# A nanobody against a RelE/ParE family toxin

The starting design was a 121-residue nanobody set against a type II toxin-antitoxin system RelE/ParE family toxin from Alphaproteobacteria. Every structure and binding outcome here was computed, and nothing was measured.

Target sequence: MRRLIWSTDAIDDLGAIRSWIAETHPQAASRVATALVDAANSLVAFPNRGRPVRSGVRELTTVRPYVIRYVVLSDEVRIAFIRHTARRPES

Starting nanobody: QVQLVESGGGLVQAGGSLRLSCTASGYTPGIALMAWYRQAPGKERELVAAIVRSGTGNYADSVKGRFTISRDNTKNTVSLQMDSLKPEDTAVYYCNAYEYDGLTSPNRTFWGQGTQVTVSS

This is the structural model for those sequences.
């Protein structure tokens, strides 16, 4: 079984997401944070559930509207960051 | 320290059903994921199913649609309902718990002693 490692960026992202939602919807903030942590923990058992993005990098999208970016290594799964699927401006 | 005790194994005819149970005792507020693994003679231990704290289950392809994992957080129990059993499901089944009491290392995992499931043709 692989270890789960949260990068500092991913820890910060989770905290920011929770804080931002909690300003207006405190119980929703807790539910979203719990769902993101649960989704990440499932990767210990099922590291390939997320879609491939590029060499060794995968994304899990089961907690909308968030994307968990992670890396699968031989003995660990590393959570790189969590992003909202916010739209980019047209250029 | 977490201790895991499996039960529910036995001998069953092909097409039959068994329900495995695993109870975690000791201090358990950090158990993030519980899982069932199996090991057939001469083979490596393989993941069968896993369930996160909220109750979402995930399954190996070989058991999807036949096995159901469930979890009772008030009793710290994980169960595996095994339906439509086949001779190739014969193995020792191990309960596994993954503890993560925060967003940083270290991570801890715990194993049960195993329970034998034998499916006769």
């Amino acid at each position: 079984m692989r270890r789960l490692i949260w990068s500092t960026d991913a820890i910060d992202d989770l905290g920011a997401i929770r804080s931002w939602i909690a300003e207006t919807h405190p119980q929703a903030a807790s539910r979203v944070a719990t769902a993101l942590v649960d989704a990440a923990n499932s990767l210990v058992a099922f590291p390939n559930r997320g879609r491939p993005v590029r060499s060794g990098v995968r994304e899990l999208t089961t907690v909308r509207p968030y994307v968990i970016r992670y890396v699968v290594l031989s003995d660990e799964v590393r959570i790189a960051f969590i992003r909202h699927t916010a739209r980019r401006p047209e250029s | 320290q977490v201790q895991l005790v499996e039960s529910g194994g036995g001998l069953v005819q092909a097409g039959g059903s068994l329900r495995l149970s695993c109870t975690a005792s000791g201090y358990t507020p950090g158990i993030a994921l519980m899982a069932w693994y199996r090991q057939a003679p001469g083979k490596e231990r393989e993941l069968v199913a896993a369930i996160v704290r909220s109750g979402t289950g995930n399954y190996a392809d070989s058991v999807k649609g036949r096995f159901t994992i469930s979890r009772d957080n008030t009793k710290n129990t994980v169960s595996l309902q095994m339906d439509s059993l086949k001779p190739e499901d014969t193995a020792v089944y191990y309960c596994n718990a993954y503890e993560y009491d925060g967003l940083t290392s270290p991570n801890r995992t715990f194993w049960g002693q195993g329970t034998q499931v034998t499916v006769s043709s």

Numbering is sequential along each chain, not by an antibody scheme. The binder's CDR1, CDR2 and framework L47 covered a target surface running from helical D38 to loop residues F46 and R49. CDR3 lay along the target's N-terminal strand, hydrogen bonding to the L4 backbone and reaching W6 and L14. Each candidate was compared with the parent sequence, meaning the best design up to that point.

## CDR2 and its surroundings

When it came to Y59F, predicted binding stayed about where it was. Both rings only grazed target F46, suggesting that the hydroxyl contributed little. Y59 was kept.

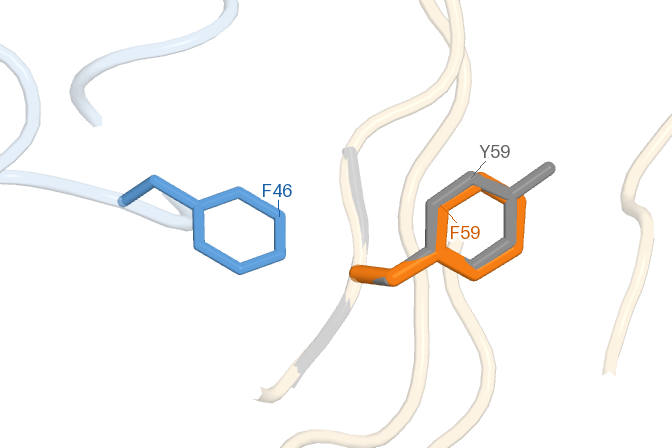
Y59F near target F46, with the old side chain in gray, the new one in orange and the target in blue. Each close-up shows one of several predicted models, with close polar atoms joined by dashes; a bond that most other predictions lack is treated as absent in the text.

Following S54H, the binder was predicted to bind about as strongly as before. Serine had hydrogen bonded to target D38 through both backbone and side chain, whereas histidine merely brushed T34 and D38. Binder N58 also lost target R49. The contacts did not explain why these losses were tolerated, and S54 stayed.

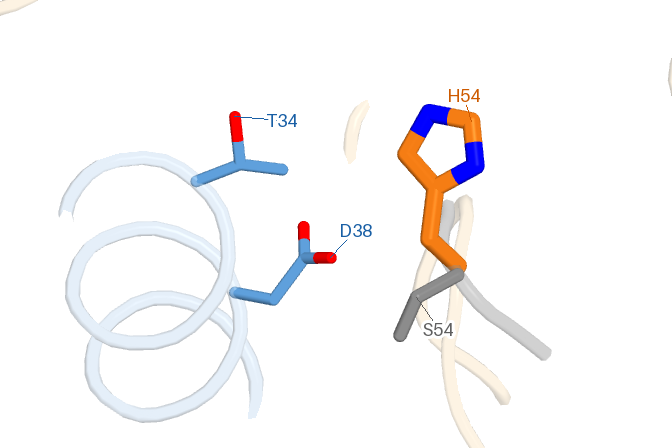
S54H with target T34 and D38.

The next candidate carried N58W, which diminished predicted binding. Asparagine had rested against target F46 and R49, but with tryptophan no reliable complex emerged. The large indole may not have fitted there.

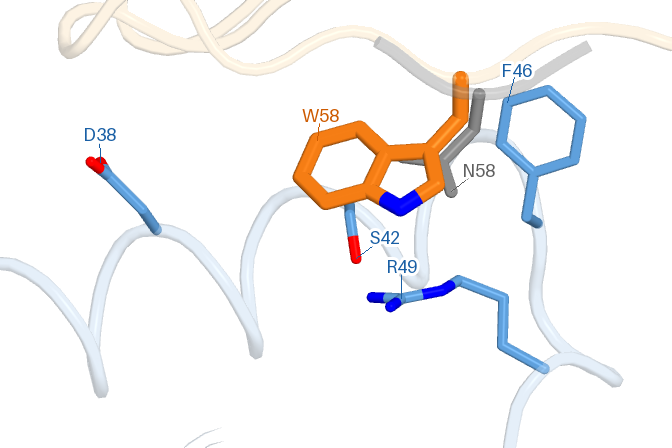
N58W with target D38, S42, F46 and R49.

As for S54D/N96H/T109D, predicted binding got worse. The parent's S54 bonded to target D38, while N96 and T109 in CDR3 skimmed target M1. The candidate could not be placed with confidence. Repulsion between D54 and D38 was plausible, but no single substitution could be blamed.

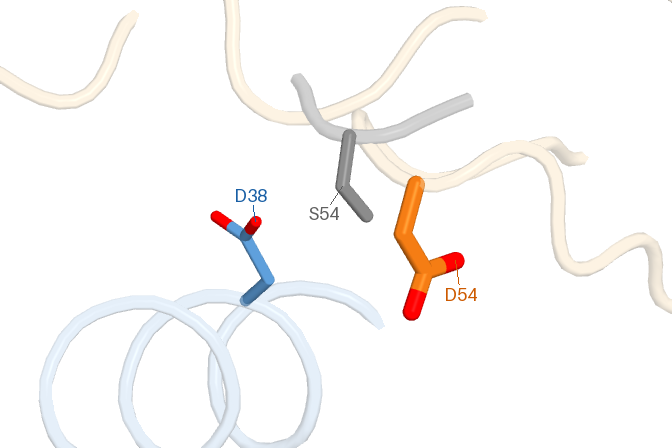
S54D beside target D38.

After N58S/N96Y/L103V, modelled binding was weaker, again without a dependable pose. Two side chains that had made contacts were shortened: N58 at target F46 and R49, and L103 at target W6 and L14. Position 96 meanwhile grew beside target M1. Their separate effects remained unknown.

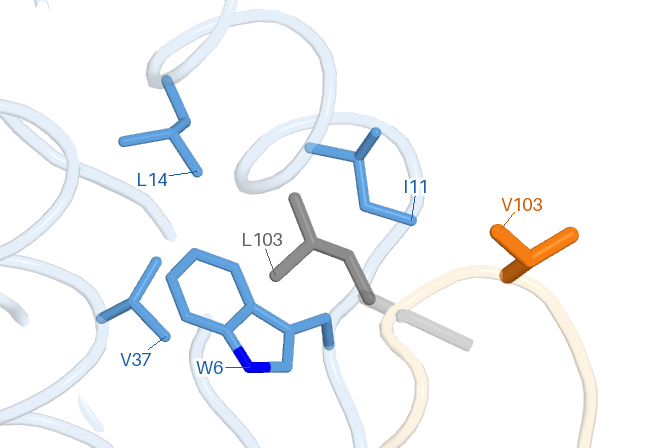
L103V laid onto the earlier design's pose, with target W6, I11, L14 and V37.

N58Y was then examined alone, and it reduced predicted binding. With its placement uncertain, tyrosine offered no trustworthy replacement for asparagine's contacts with target F46 and R49. As with tryptophan, a bulky ring seemed to suit this spot poorly. The starting design remained the parent sequence.

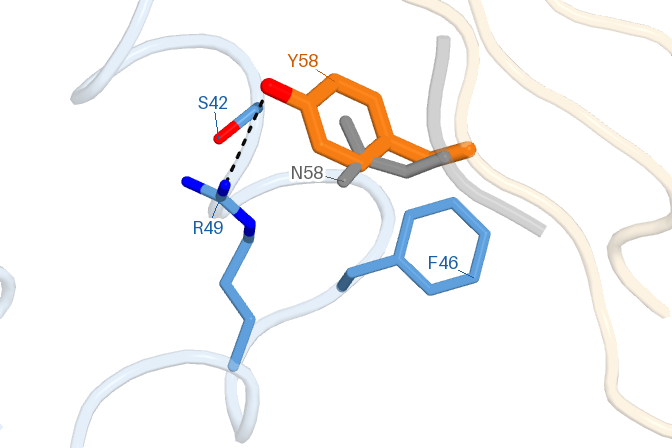
N58Y with target S42, F46 and R49.

## CDR3 and CDR1, between the strand and N41

With Y100Q in CDR3, predicted binding got far better. Tyrosine had leaned on target W6, while glutamine only lightly met L4 and N41, and binder L103 lost target L14. The contacts did not account for the gain, though a slimmer, flexible side chain may have let the loop settle more easily. This candidate became the parent sequence.

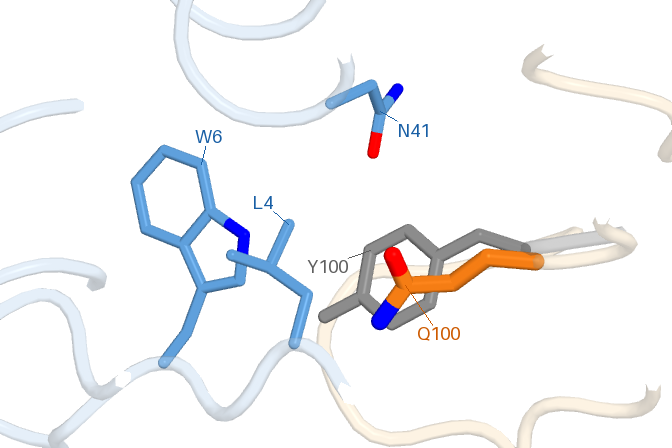
Y100Q with target L4, W6 and N41.

Following A32H in CDR1, the binder was expected to bind far more weakly. Histidine met target N41 just as alanine had, but neighboring L33 lost target S42 and A45, and binder S54 lost its backbone hydrogen bond to D38. The ring probably propped this side of the binder away from the helix.

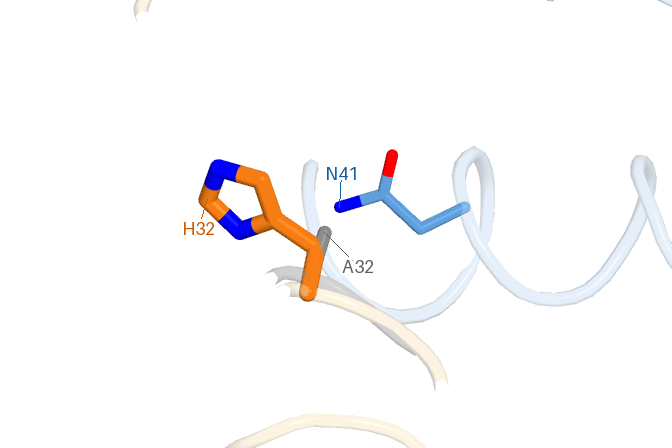
A32H against target N41.

A32T was examined next, and it enhanced predicted binding. Threonine also sat against target N41. Binder Y98 gained target R3 and Q100 gained a hydrogen bond to the L4 backbone, although L103 lost I11. Position 32 apparently had room for a small branched side chain but not an imidazole. T32 joined the parent sequence.

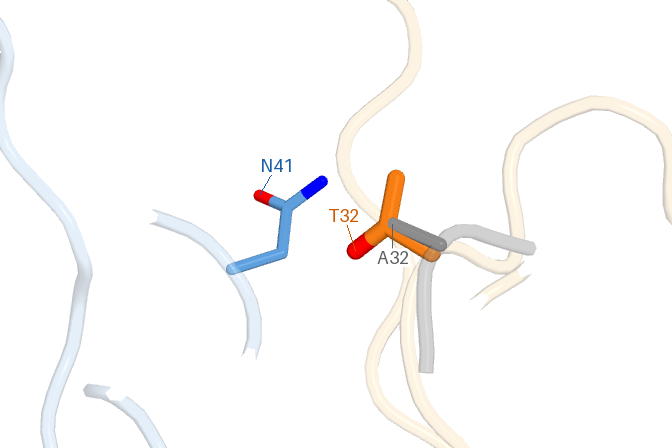
A32T against target N41.

When it came to N107W in CDR3, predicted binding got worse. In this parent, asparagine lay against target R3, and tryptophan did the same. The extra surface bought no new partner, and the contacts gave no clear cause for the decline.

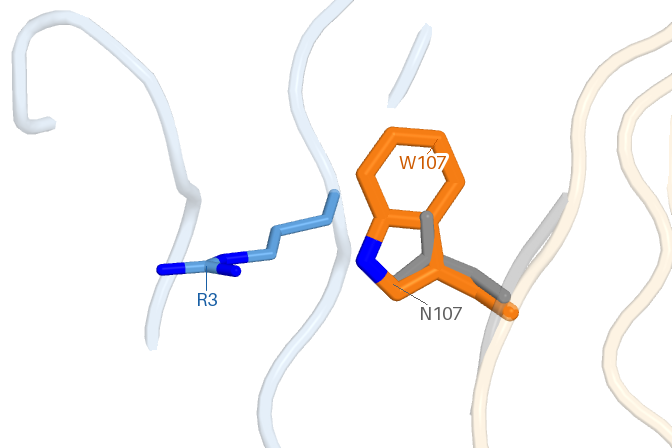
N107W beside target R3.

Following Y98M/T104S/T109Y, modelled binding was stronger. Y98 had contacted target M1, R3 and V44 and hydrogen bonded to the L4 backbone, whereas methionine nestled against N41 and V44. Position 104 grazed target I11 either way. T109 had lacked a steady partner, but tyrosine lay against M1 and R2 and hydrogen bonded to the R2 backbone.

Elsewhere, binder N107 gained hydrogen bonds to the target's R2 and L4 backbone, and L103 recovered I11, while V52 lost N41 and N96 lost M1. CDR3 seemed to have found a better grip on the strand. The credit belonged to the set, and all three substitutions entered the parent sequence.

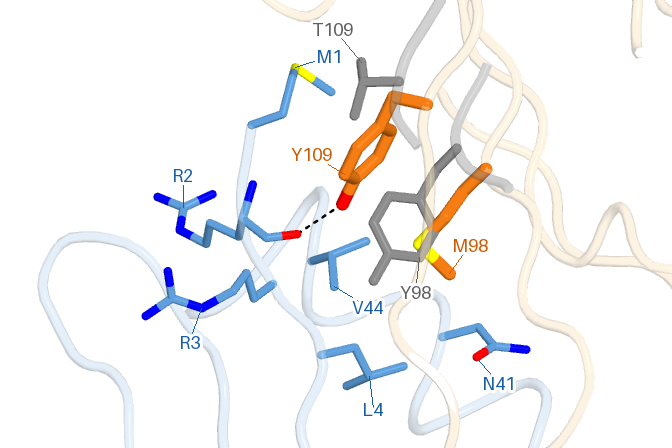
Y98M and T109Y with target M1, R2, R3, L4, N41 and V44.

## The F46 patch, loop edges and target N-terminus

The next candidate, A50Y in CDR2, diminished predicted binding. Alanine had contacted only target F46. Tyrosine added S42, A45 and a hydrogen bond to R49, but binder N58 lost its own contact with R49. The ring may have crowded a patch that already fitted, so A50 stayed despite tyrosine's wider reach.

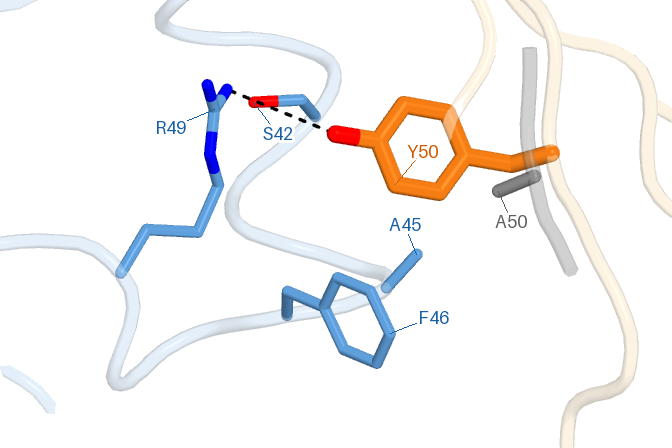
A50Y with target S42, A45, F46 and R49.

As for G102S in CDR3, predicted binding was essentially unchanged. Neither residue held a lasting target contact, and the loop seemed to tolerate a small side chain. Glycine was retained.

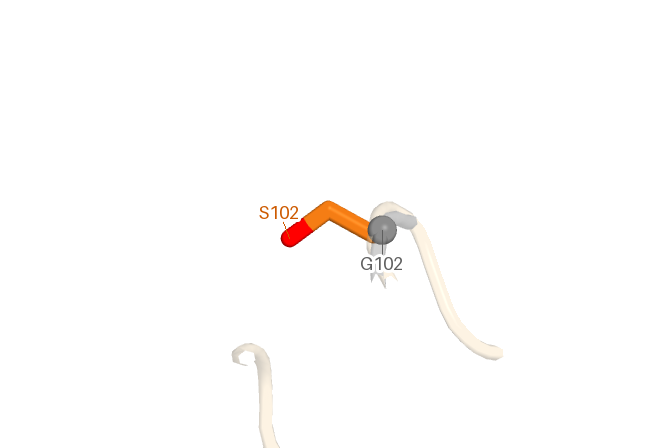
G102S, with no target residue close enough to draw.

After Y109D, the binder was predicted to bind far more weakly. Aspartate still reached target M1 but gave up both the packing and the backbone hydrogen bond at R2. Framework Y37 and W111 also lost M1, though binder M98 gained it. Tyrosine's ring and reach probably helped seat the N-terminus, and a negative charge was no substitute, even near an arginine.

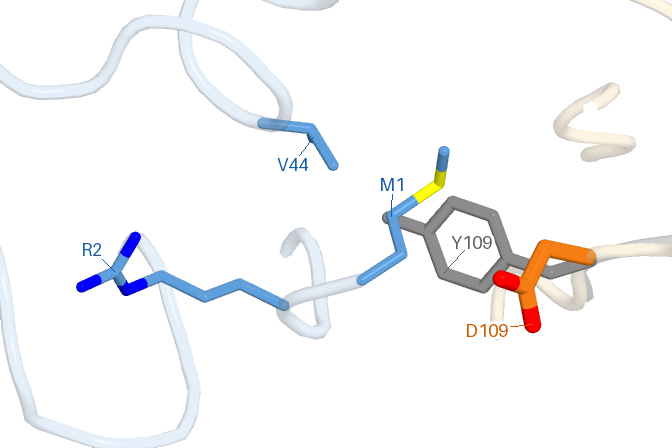
Y109D with target M1, R2 and V44.

T56I in CDR2 was examined next and left predicted binding largely unaffected. Neither side chain engaged the target steadily, so the added hydrophobic surface presumably had nothing to cover. T56 was kept.

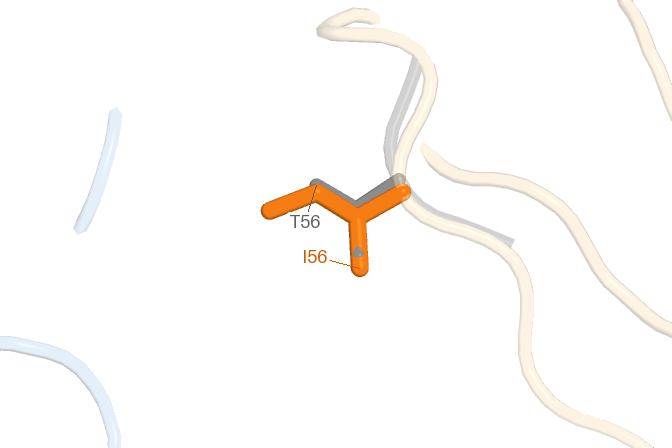
T56I, with no target residue near enough to show.

With N107Q, predicted binding got far worse. Asparagine had hydrogen bonded to the backbone of target R2 and L4 while lying against R3 and L4. Glutamine kept only the L4 interactions. Binder Y109 also lost its packing against R2, and new contacts from L33 and Y109 to target V44 did not compensate. One extra methylene apparently put the amide out of register with the strand.

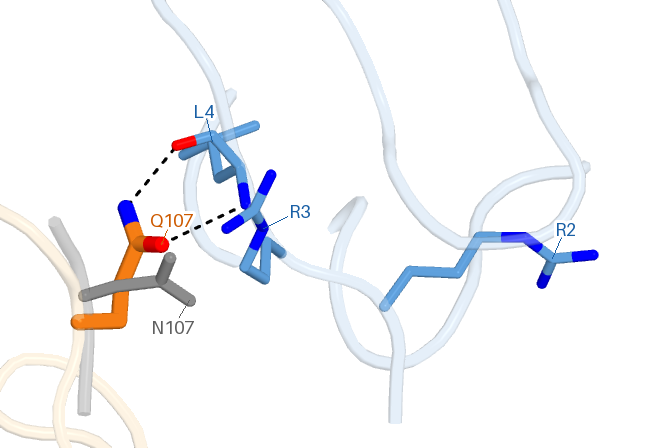
N107Q with target R2, R3 and L4.

Following N107D, modelled binding was also far weaker, and no credible pose remained to compare with asparagine's hold on R2 through L4. Aspartate has nearly the same shape, but its side chain cannot donate a hydrogen bond. Together with the tryptophan and glutamine results, this suggested that the site needed both a short reach and a neutral amide.

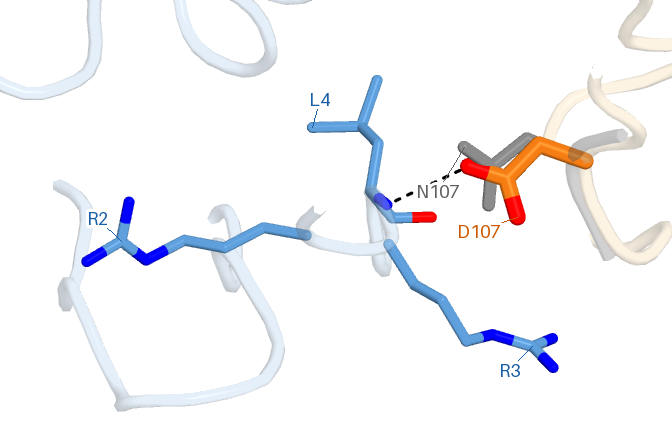
N107D with target R2, R3 and L4.

Y59H in CDR2 was examined and made no real difference to predicted binding. Histidine skirted target F46 as tyrosine and phenylalanine had, consistent with a peripheral position. The parent sequence was unchanged.

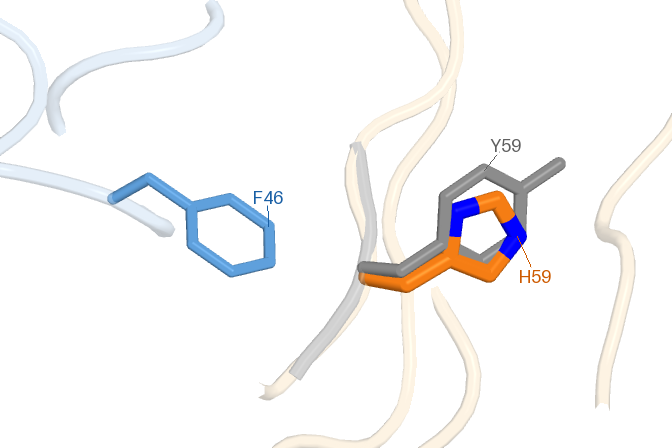
Y59H near target F46.

## The whole interface

The best design carried A32T/Y98M/Y100Q/T104S/T109Y. It was predicted to bind far better than the start, with a confidently modelled interface.

Final sequence: QVQLVESGGGLVQAGGSLRLSCTASGYTPGITLMAWYRQAPGKERELVAAIVRSGTGNYADSVKGRFTISRDNTKNTVSLQMDSLKPEDTAVYYCNAMEQDGLSSPNRYFWGQGTQVTVSS

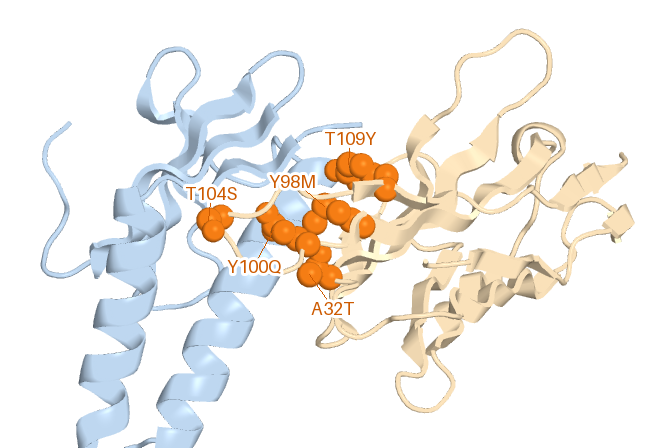
The final complex, with the target in pale blue, the binder in pale orange and side chains that differ from the start as orange spheres.

The predictions favored a binder that gripped the target's N-terminal backbone. That called for asparagine at 107, bonding to R2 and L4, and tyrosine at 109, covering M1 and R2 with framework Y37 and W111 also around M1. Hydrophobic side chains supported this grip, with M98 at target N41 and V44 and L103 at W6, I11 and V37, although neither was tested alone. Glutamine was strongly preferred to tyrosine at 100.

Across the helix and the F46 patch, the predictions favored compact residues: threonine at 32, alanine at 50 and asparagine at 58. Binder L47 and V52 completed the packing, and S54 bonded to target D38, though histidine was tolerated there. Positions 56, 59 and 102 were indifferent to the changes tried. The substitutions to avoid were bulky rings at 32, 50 and 58, aspartate at 109, and a longer, bulkier or acidic side chain at 107.